# Exploring nanobody swaps against a DUF2922 protein

The target is a DUF2922 domain-containing protein from Paenibacillaceae, possibly just one domain of it: MKLILQFAATGKEVEALEIKDSDKNTLLKKVEKISPSAGIQTIEVAITGVRNIAINVTQPNDGGFFIPLTTSYYK

The starting nanobody, numbered sequentially along its chain: QVQLQESGGGLVQAGGSLRLSCAASGSTHSPPYTDWDRQAPGKQRELVATIYSSGTTHYADSVKGRFTISRDNAKNTVYLQMNSLKPEDTAVYYCNALIQPSKRLWVLYWGQGTQVTVSS

Folding the sequences together gives this model.
């Protein structure tokens, strides 16, 4: 099972996006240096056996980040 | 701590209607969006409908005009009204929510699903 996650940085570069299994606190995926000029980006995250995820963002205080529109699961 | 409770699934005849509910508890934050997805046996999981905190909605082409997603803020519940049901709508329907507990943290939570079976 895979999660299709969309996201965008606004304003400033996001240094890191970390996606973790929040029950086990294990890193599932990390994306670095997300440019605001890239617009909406899409990634796949393996979520087999995962009940929920925590998505942590490292960025400057005056940066922006959002998770838009739709999230889909694939088998 | 947010918890999602799905309900309203069941067996229904083709042409019938069903309303699914996704009740959220444990949080005072309004989620940026809530989804209904579905997965039929042997098929890929697909998005059915989305409602955003703004009230804006989105629908898969296969359900447009038949399904309506809505929210009751007083009950902290998102509904999926399914009309003119077809056998191809038979699937497990999942409720998902994105919440933001802090400025730099999002949590995506999904339920265990509710079965919808449409007999011909």
């Amino acid at each position: 099972m895979k999660l299709i996650l969309q996201f965008a940085a606004t304003g400033k570069e996001v240094e890191a996006l970390e996606i973790k299994d929040s029950d086990k606190n294990t890193l599932l995926k990390k994306v670095e240096k997300i440019s605001p000029s890239a617009g909406i980006q899409t990634i796949e995250v393996a979520i087999t056996g995962v009940r929920n995820i925590a998505i942590n963002v490292t960025q400057p205080n005056d940066g922006g980040f959002f998770i838009p529109l739709t999230t889909s699961y694939y088998k | 701590q947010v918890q999602l409770q799905e309900s309203g699934g069941g067996l229904v005849q083709a042409g019938g209607s069903l309303r699914l509910s996704c009740a959220a508890s444990g949080s005072t934050h309004s989620p940026p969006y809530t989804d209904w997805d579905r997965q039929a046996p042997g098929k890929q999981r697909e998005l059915v409908a989305t409602i955003y905190s703004s009230g804006t909605t989105h629908y898969a082409d296969s359900v447009k005009g038949r399904f309506t997603i809505s929210r009751d803020n007083a009950k902290n519940t998102v509904y999926l009204q399914m009309n003119s049901l077809k056998p191809e709508d038979t699937a497990v329907y999942y409720c998902n929510a994105l919440i933001q507990p802090s400025k730099r943290l999002w949590v995506l939570y999904w339920g265990q699903g509710t079965q919808v079976t449409v007999s011909s």

All structures and effects on binding here come from computation, and none has been tested experimentally.

## Alanine in place of Tyr33, isoleucine in place of Asn96

What happens when the binder's CDR1 and CDR3 loops each lose a polar group?

Prediction: The mutant scores level with the starting design, which remains the parent. Tyr33 only grazes the target, so alanine gives up little. Ile96 trades a hydrogen bond and packing with target Tyr73 for packing on neighboring Tyr74, suggesting that bond is dispensable.

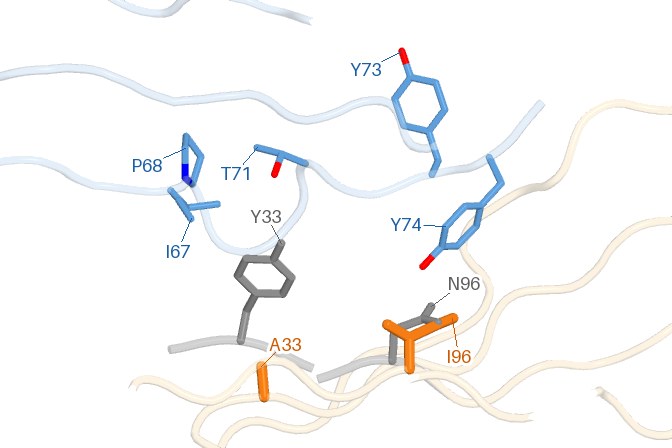
Isoleucine replacing Asn96 and alanine replacing Tyr33 near target Pro68, Tyr73 and Tyr74, with old side chains gray, new ones orange and target residues blue. The close-ups each come from a single predicted structure, whose polar contacts are dashed; the discussion ignores those that don't recur across predictions.

## Methionine in place of Tyr33, lysine in place of Arg104

How does a flexible CDR1 side chain fare alongside a different positive charge in CDR3?

Prediction: Computed binding is essentially unchanged, and the parent stays. Met33 rests against target Leu69. Lys104 keeps arginine's backbone pairing and packing with target Val57, while its other hydrogen bonds move from target Asn61 and the Gln59 backbone to Gln59's side chain and Gly63's backbone.

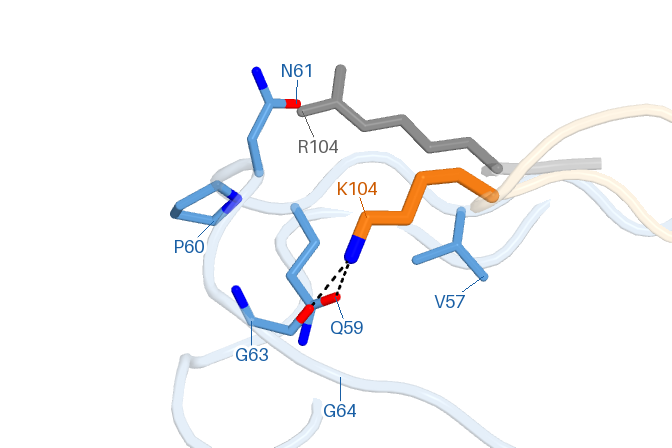
Lysine replacing Arg104 beside target Val57, Gln59, Asn61 and Gly63.

## Glutamine in place of Leu98, phenylalanine in place of Trp106

Do a polar side chain and a smaller ring suit CDR3?

Prediction: The pair is neutral in silico and is not kept. Gln98 lies against target Ile67, as leucine does. Phe106 preserves the backbone bond to target Ile55 and covers Val57, Phe65 and Ile67, though it no longer packs against Ile55.

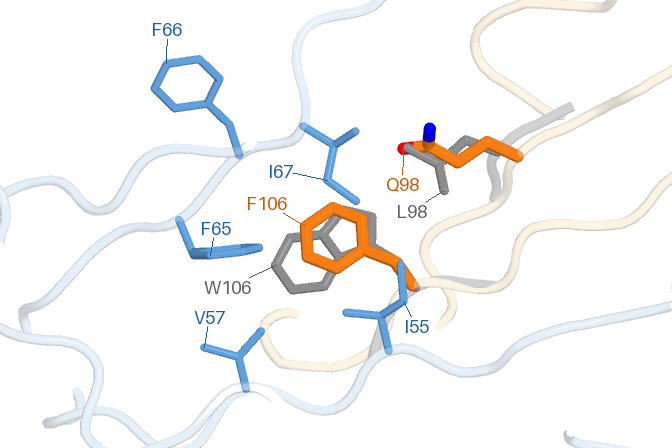
Phenylalanine replacing Trp106 and glutamine replacing Leu98 near target Ile55, Val57, Phe65 and Ile67.

## Phenylalanine in place of Tyr33, isoleucine in place of Leu105

What follows from two conservative swaps in CDR1 and CDR3?

Prediction: The mutant scores below the parent. Phe33 gains packing on target Leu69, and Ile105 stays peripheral. However, the binder shifts, costing its Leu108 and Trp110 their packing on target Ile53 and Asn52, respectively. Those losses may outweigh the gain.

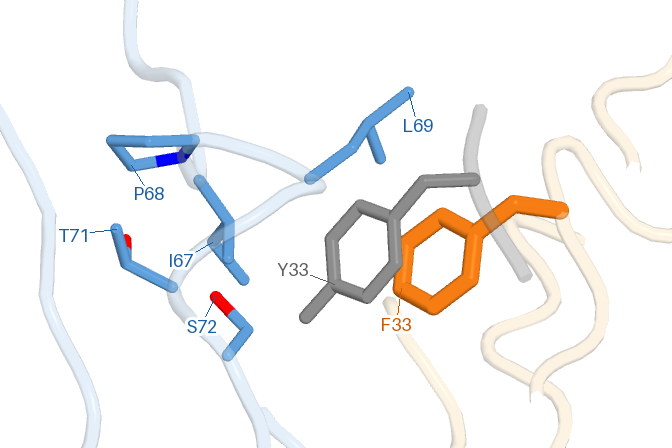
Phenylalanine replacing Tyr33 near target Pro68, Leu69 and Thr71.

## Lysine in place of Tyr52, serine in place of Arg104, isoleucine in place of Leu108

How does a new CDR2 charge combine with two CDR3 swaps?

Prediction: Modeled binding is weaker. Lys52 gives up tyrosine's hold on target Leu69. Ser104 retains the backbone pairing with target Val57 but loses the packing there and the bonds to Gln59 and Asn61. Ile108 adds contact with target Ile55, apparently too little to compensate.

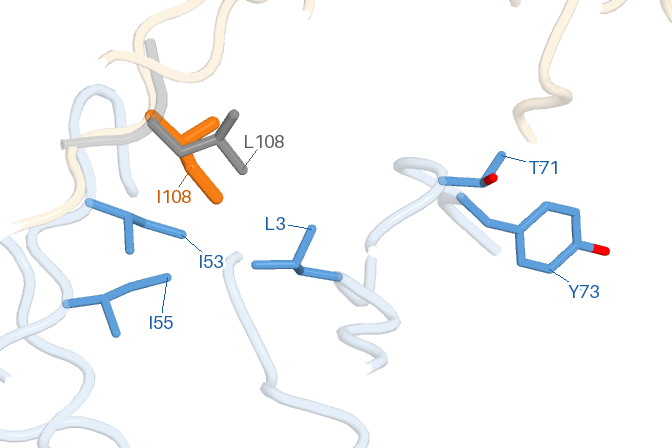
Isoleucine replacing Leu108 among target Leu3, Ile53 and Ile55.

## Aspartate in place of His58 and of Asn96

What do negative charges in CDR2 and CDR3 do?

Prediction: The mutant ties with the parent in silico and is set aside. Neither residue at binder position 58 touches the target consistently. Asp96 loses contact with target Tyr73, again suggesting that asparagine's hydrogen bond contributes little.

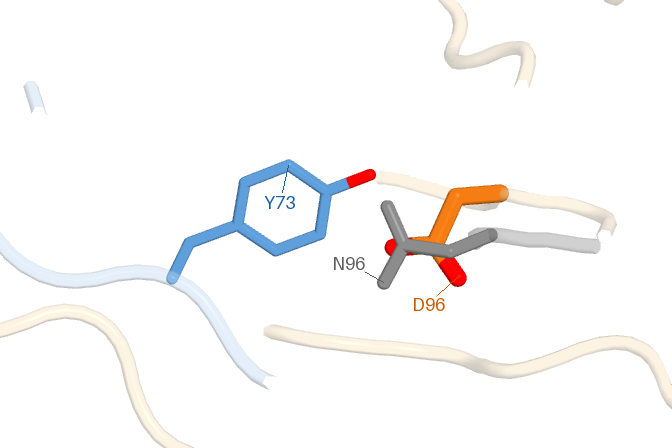
Aspartate replacing Asn96 near target Tyr73.

## Aspartate in place of Tyr33, asparagine in place of Arg104, isoleucine in place of Val107

How do two shorter polar residues and a slightly larger hydrophobic one fare across CDR1 and CDR3?

Prediction: The mutant outperforms the parent in silico, and all three swaps carry forward. Asn104 keeps the pairing and packing with target Val57, and its compact amide both packs against and hydrogen-bonds to Gln59. Asp33 and Ile107 merely brush the target. Elsewhere, binder Asp35 takes over from Tyr52 on target Leu69, and binder Lys103 gains a bond to the target's Gly63 backbone. A better fit along this target loop is plausible, but no swap is isolated.

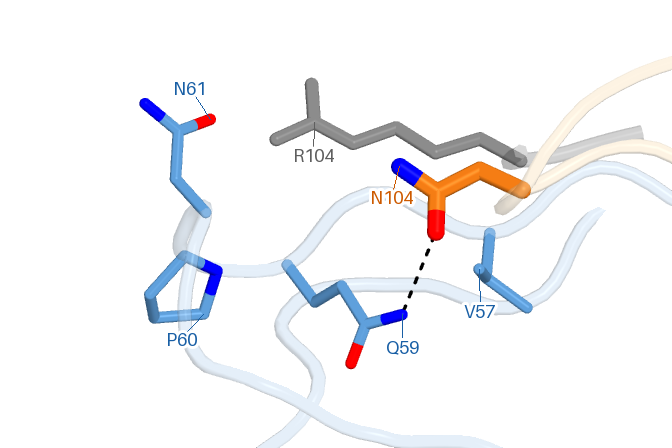
Asparagine replacing Arg104 beside target Val57, Gln59 and Asn61.

## Serine in place of Asp35, tyrosine in place of Leu108

What comes of removing a CDR1 charge and adding a CDR3 ring?

Prediction: The mutant scores about the same as the new parent, which stays. Ser35 still meets target Leu69. Tyr108 maintains leucine's contacts with target Leu3 and Ile53 and also reaches Leu69, while binder Trp110 loses its bond to the target's Val50 backbone. There seems to be room for a ring, without evident benefit.

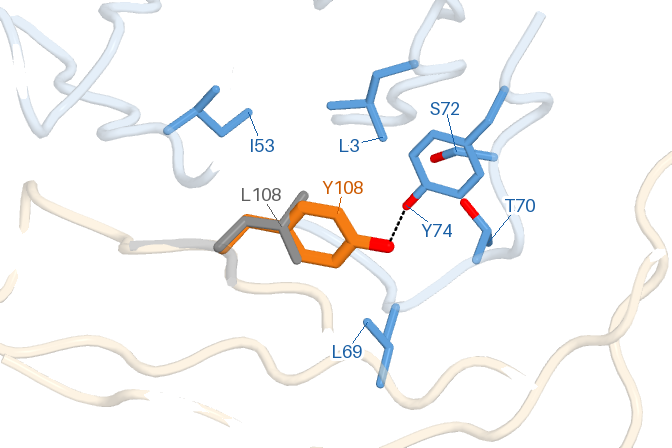
Tyrosine replacing Leu108 near target Leu3, Ile53 and Leu69.

## Tyrosine in place of Asp33, lysine in place of Ser53, phenylalanine in place of Trp106

What if the original CDR1 tyrosine returns alongside swaps in CDR2 and CDR3?

Prediction: The combination is computed to be unfavorable. Tyr33 packs against target Leu69 and Thr70, and Lys53 makes no lasting contact. Phe106 leaves target Ile55, Phe65 and Ile67 for Phe66 and Pro68, keeping Val57 and its backbone bond. Binder Lys103 also loses its bonds to the target's Asn61 and Gly63 backbone, suggesting a poorer fit along that loop.

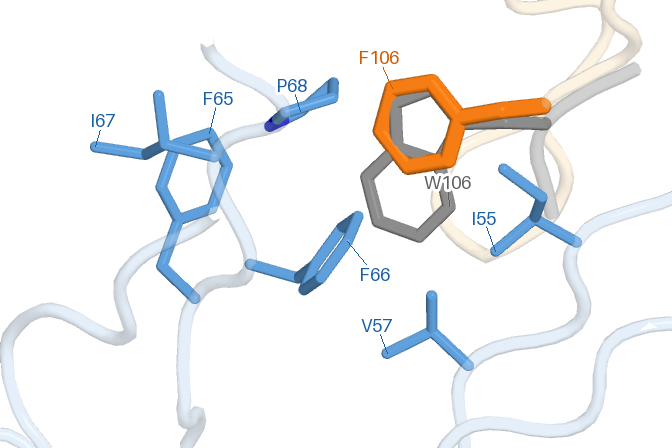
Phenylalanine replacing Trp106 near target Val57, Phe65, Phe66 and Pro68.

## Phenylalanine in place of Asp33 and of Trp106

How does a similar pair of rings behave with CDR2 untouched?

Prediction: This mutant also underperforms in silico. Phe33 spreads over target Leu69, Thr70 and Thr71. Phe106 again exchanges target Phe65 and Ile67 for Phe66 and Pro68, and binder Lys103 loses both bonds. The pattern therefore does not require the CDR2 lysine, though either ring could be responsible.

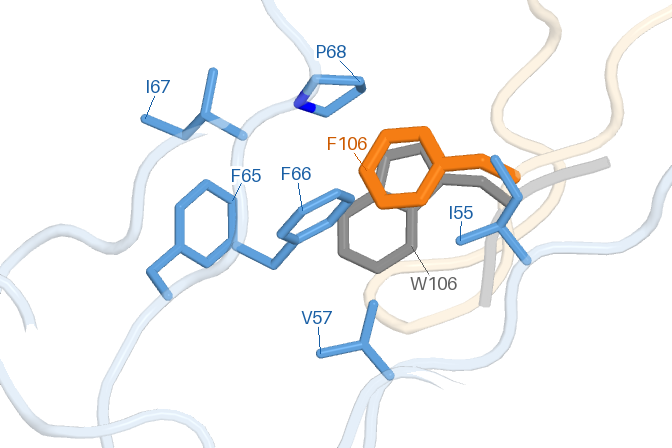
Phenylalanine replacing Trp106 among target Ile55, Val57, Phe66 and Pro68.

## Glutamate in place of Asp33, glutamine in place of Asn104

Does one extra carbon matter at these CDR1 and CDR3 positions?

Prediction: The longer pair scores below the parent. Glu33 gains packing on target Leu69, but Gln104 keeps only the backbone pairing with target Val57, losing the packing there and all contact with Gln59. The amide's placement may matter more than its mere presence.

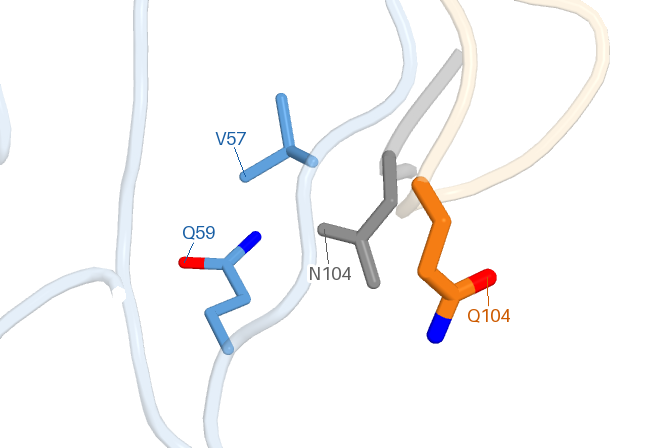
Glutamine replacing Asn104 beside target Val57 and Gln59.

## Proline in place of Thr34, glutamate in place of Asp35, isoleucine in place of Leu108

How does a stiffer CDR1 with a longer acid work with altered branching in CDR3?

Prediction: Expected binding is weaker. Pro34 and Glu35 both lose touch with target Leu69. Ile108 keeps target Leu3 and its backbone bond to Ile53, but packs on Ile55 instead of Ile53. Either local change could explain the decline.

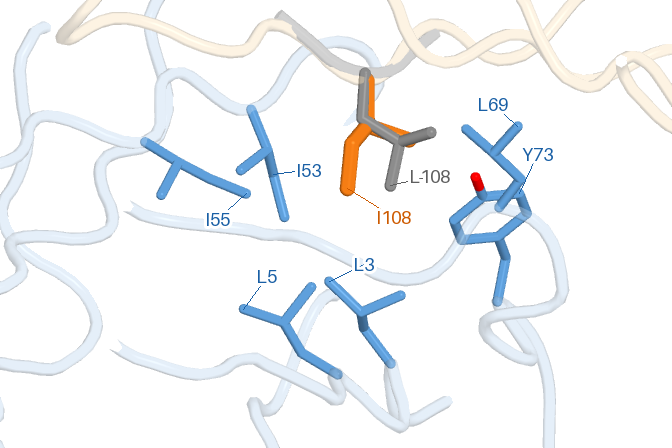
Isoleucine replacing Leu108 near target Leu3, Ile53 and Ile55.

## Glutamate in place of Asp33, leucine in place of Trp106, methionine in place of Leu108

What do two aliphatic CDR3 swaps and a longer CDR1 acid bring?

Prediction: The parent outperforms this mutant in silico. Leu106 holds target Phe65 and Ile67 but lacks tryptophan's broad ring and stops packing on Ile55 and Val57. Met108 picks up target Ile55, while Glu33 only skims Leu69. Reduced coverage of the hydrophobic patch is a likely cost.

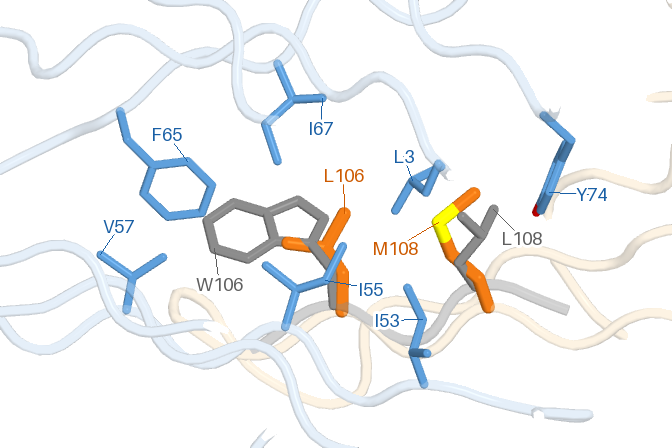
Methionine replacing Leu108 and leucine replacing Trp106 near target Ile53, Ile55, Val57 and Phe65.

## Phenylalanine in place of Asp35 and of Leu98, glutamate in place of Leu105

How do two new rings in CDR1 and CDR3 combine with a CDR3 acid?

Prediction: Computed binding holds steady, so the parent stays. Phe35 meets target Leu69 and Phe98 meets Ile67 and Leu69, just as their predecessors do. Glu105 loosens the packing on target Asn56. The extra bulk finds no new partners.

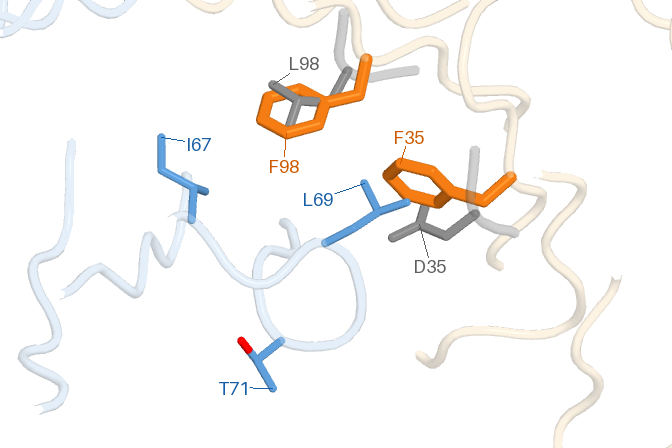
Phenylalanine replacing both Leu98 and Asp35 near target Ile67 and Leu69.

## Phenylalanine in place of Leu105, glutamate in place of Leu108

What happens when two CDR3 leucines become a ring and an acid?

Prediction: The pair is computed to be unfavorable. Phe105 packs on target Asn56 and Val57. Glu108 abandons target Leu3 and Ile53, and its backbone bond moves from Ile53 to Ile55. A charge probably suits this hydrophobic spot poorly.

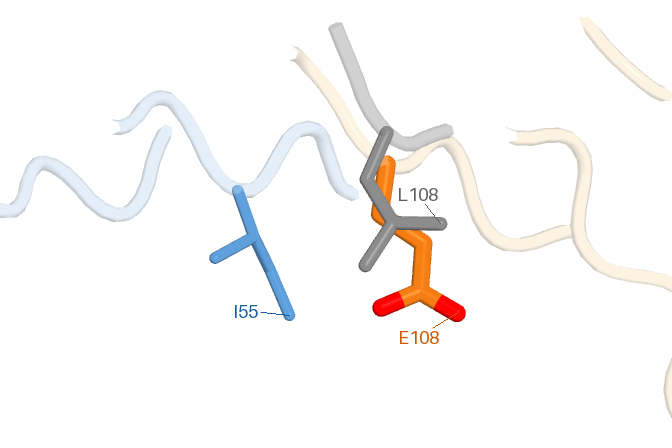
Glutamate replacing Leu108 near target Ile55, with the old binder overlaid on the new pose.

## Tyrosine in place of Asp35, phenylalanine in place of Leu105

How does that same CDR3 ring fare with a CDR1 tyrosine?

Prediction: Modeled binding is stronger, and this mutant becomes the parent. Phe105 extends leucine's packing on target Asn56 to Ala54. Tyr35 offers hydrophobic target Leu69 a ring instead of a charge, and binder Tyr52 rejoins it there. Both swaps may help, despite binder Trp110 losing its bond to target Val50. The result also points to Glu108 as the previous mutant's problem.

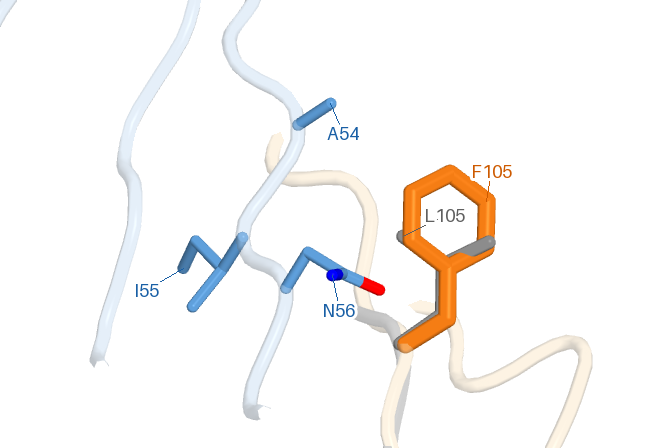
Phenylalanine replacing Leu105 along target Ala54, Ile55 and Asn56.

## Phenylalanine in place of Asp33, aspartate in place of Tyr35, arginine in place of Lys103

What if CDR1's acid and ring switch positions while CDR3 takes a larger base?

Prediction: The mutant scores far below the parent. Arg103 preserves the bonds to the target's Asn61 and Gly63 backbone and adds packing on Asn61. But binder positions 33, 35 and 98 all stop packing against target Leu69, making that uncovered leucine the likeliest explanation.

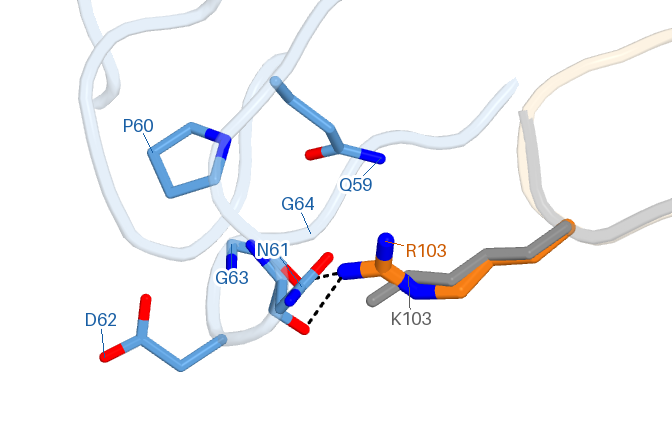
Arginine replacing Lys103 near target Asn61, Asp62 and Gly63.

## Histidine in place of Tyr35, leucine in place of Phe105, phenylalanine in place of Trp106

What follows when three aromatic residues in CDR1 and CDR3 shrink?

Prediction: The mutant underperforms in silico. His35 still meets target Leu69, but Leu105 only brushes Ala54 and Asn56, and Phe106 loses packing on Ile55. Binder Asn104 also stops packing against target Gln59. These small losses may add up.

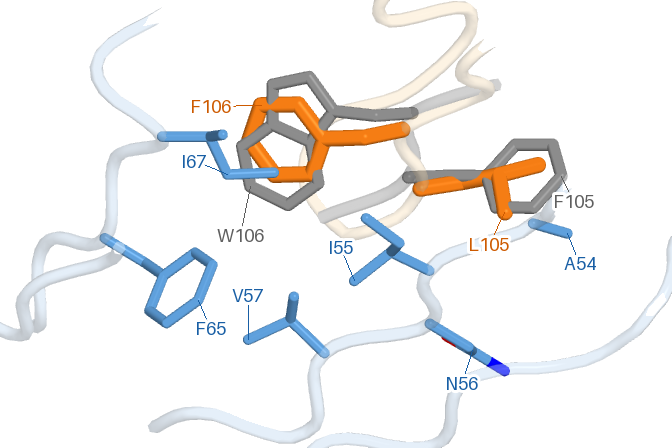
Phenylalanine replacing Trp106 and leucine replacing Phe105 near target Ala54, Ile55, Asn56 and Val57.

## What the predictions favor

The best design carries Asp33, Tyr35, Asn104, Phe105 and Ile107. It scores far above the start, with moderate confidence in its modeled interface.

Its sequence: QVQLQESGGGLVQAGGSLRLSCAASGSTHSPPDTYWDRQAPGKQRELVATIYSSGTTHYADSVKGRFTISRDNAKNTVYLQMNSLKPEDTAVYYCNALIQPSKNFWILYWGQGTQVTVSS

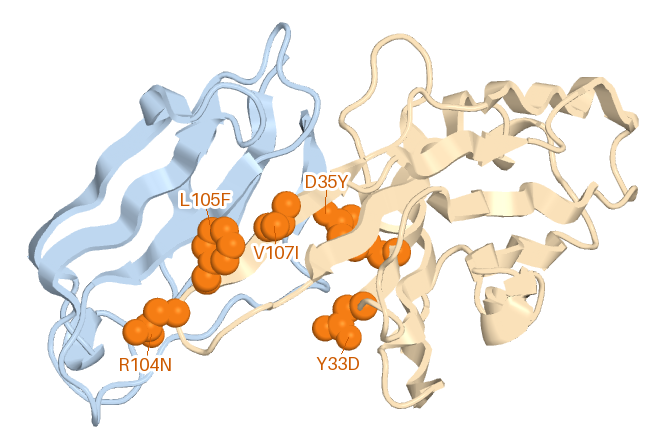
The final complex, with the target pale blue, the binder pale orange and side chains that differ from the start shown as orange spheres.

The predictions favor a CDR3 that runs along the target's strand, with binder positions 104, 106 and 108 bonding backbone to backbone with Val57, Ile55 and Ile53. Tryptophan at 106 covers target Ile55, Val57, Phe65 and Ile67, and mutants with smaller residues at best tie. Position 108 favors leucine against target Leu3 and Ile53 and tolerates tyrosine. Binder Trp110, never swapped, packs widely around target Ile47, Val50 through Ile53, and Tyr74.

The target's polar loop appears to suit asparagine at binder position 104, bonded to Gln59, and lysine at 103, bonded to the Asn61 and Gly63 backbone. Phenylalanine at 105 lies over target Ala54 and Asn56. Target Leu69 is best surrounded, here by binder Asp33, Tyr35, Tyr52 and Leu98.

Because the swaps come in groups, these preferences are inferences. The models argue against a charge at binder position 108, shrinking Trp106, losing the bond to target Gln59, and uncovering target Leu69.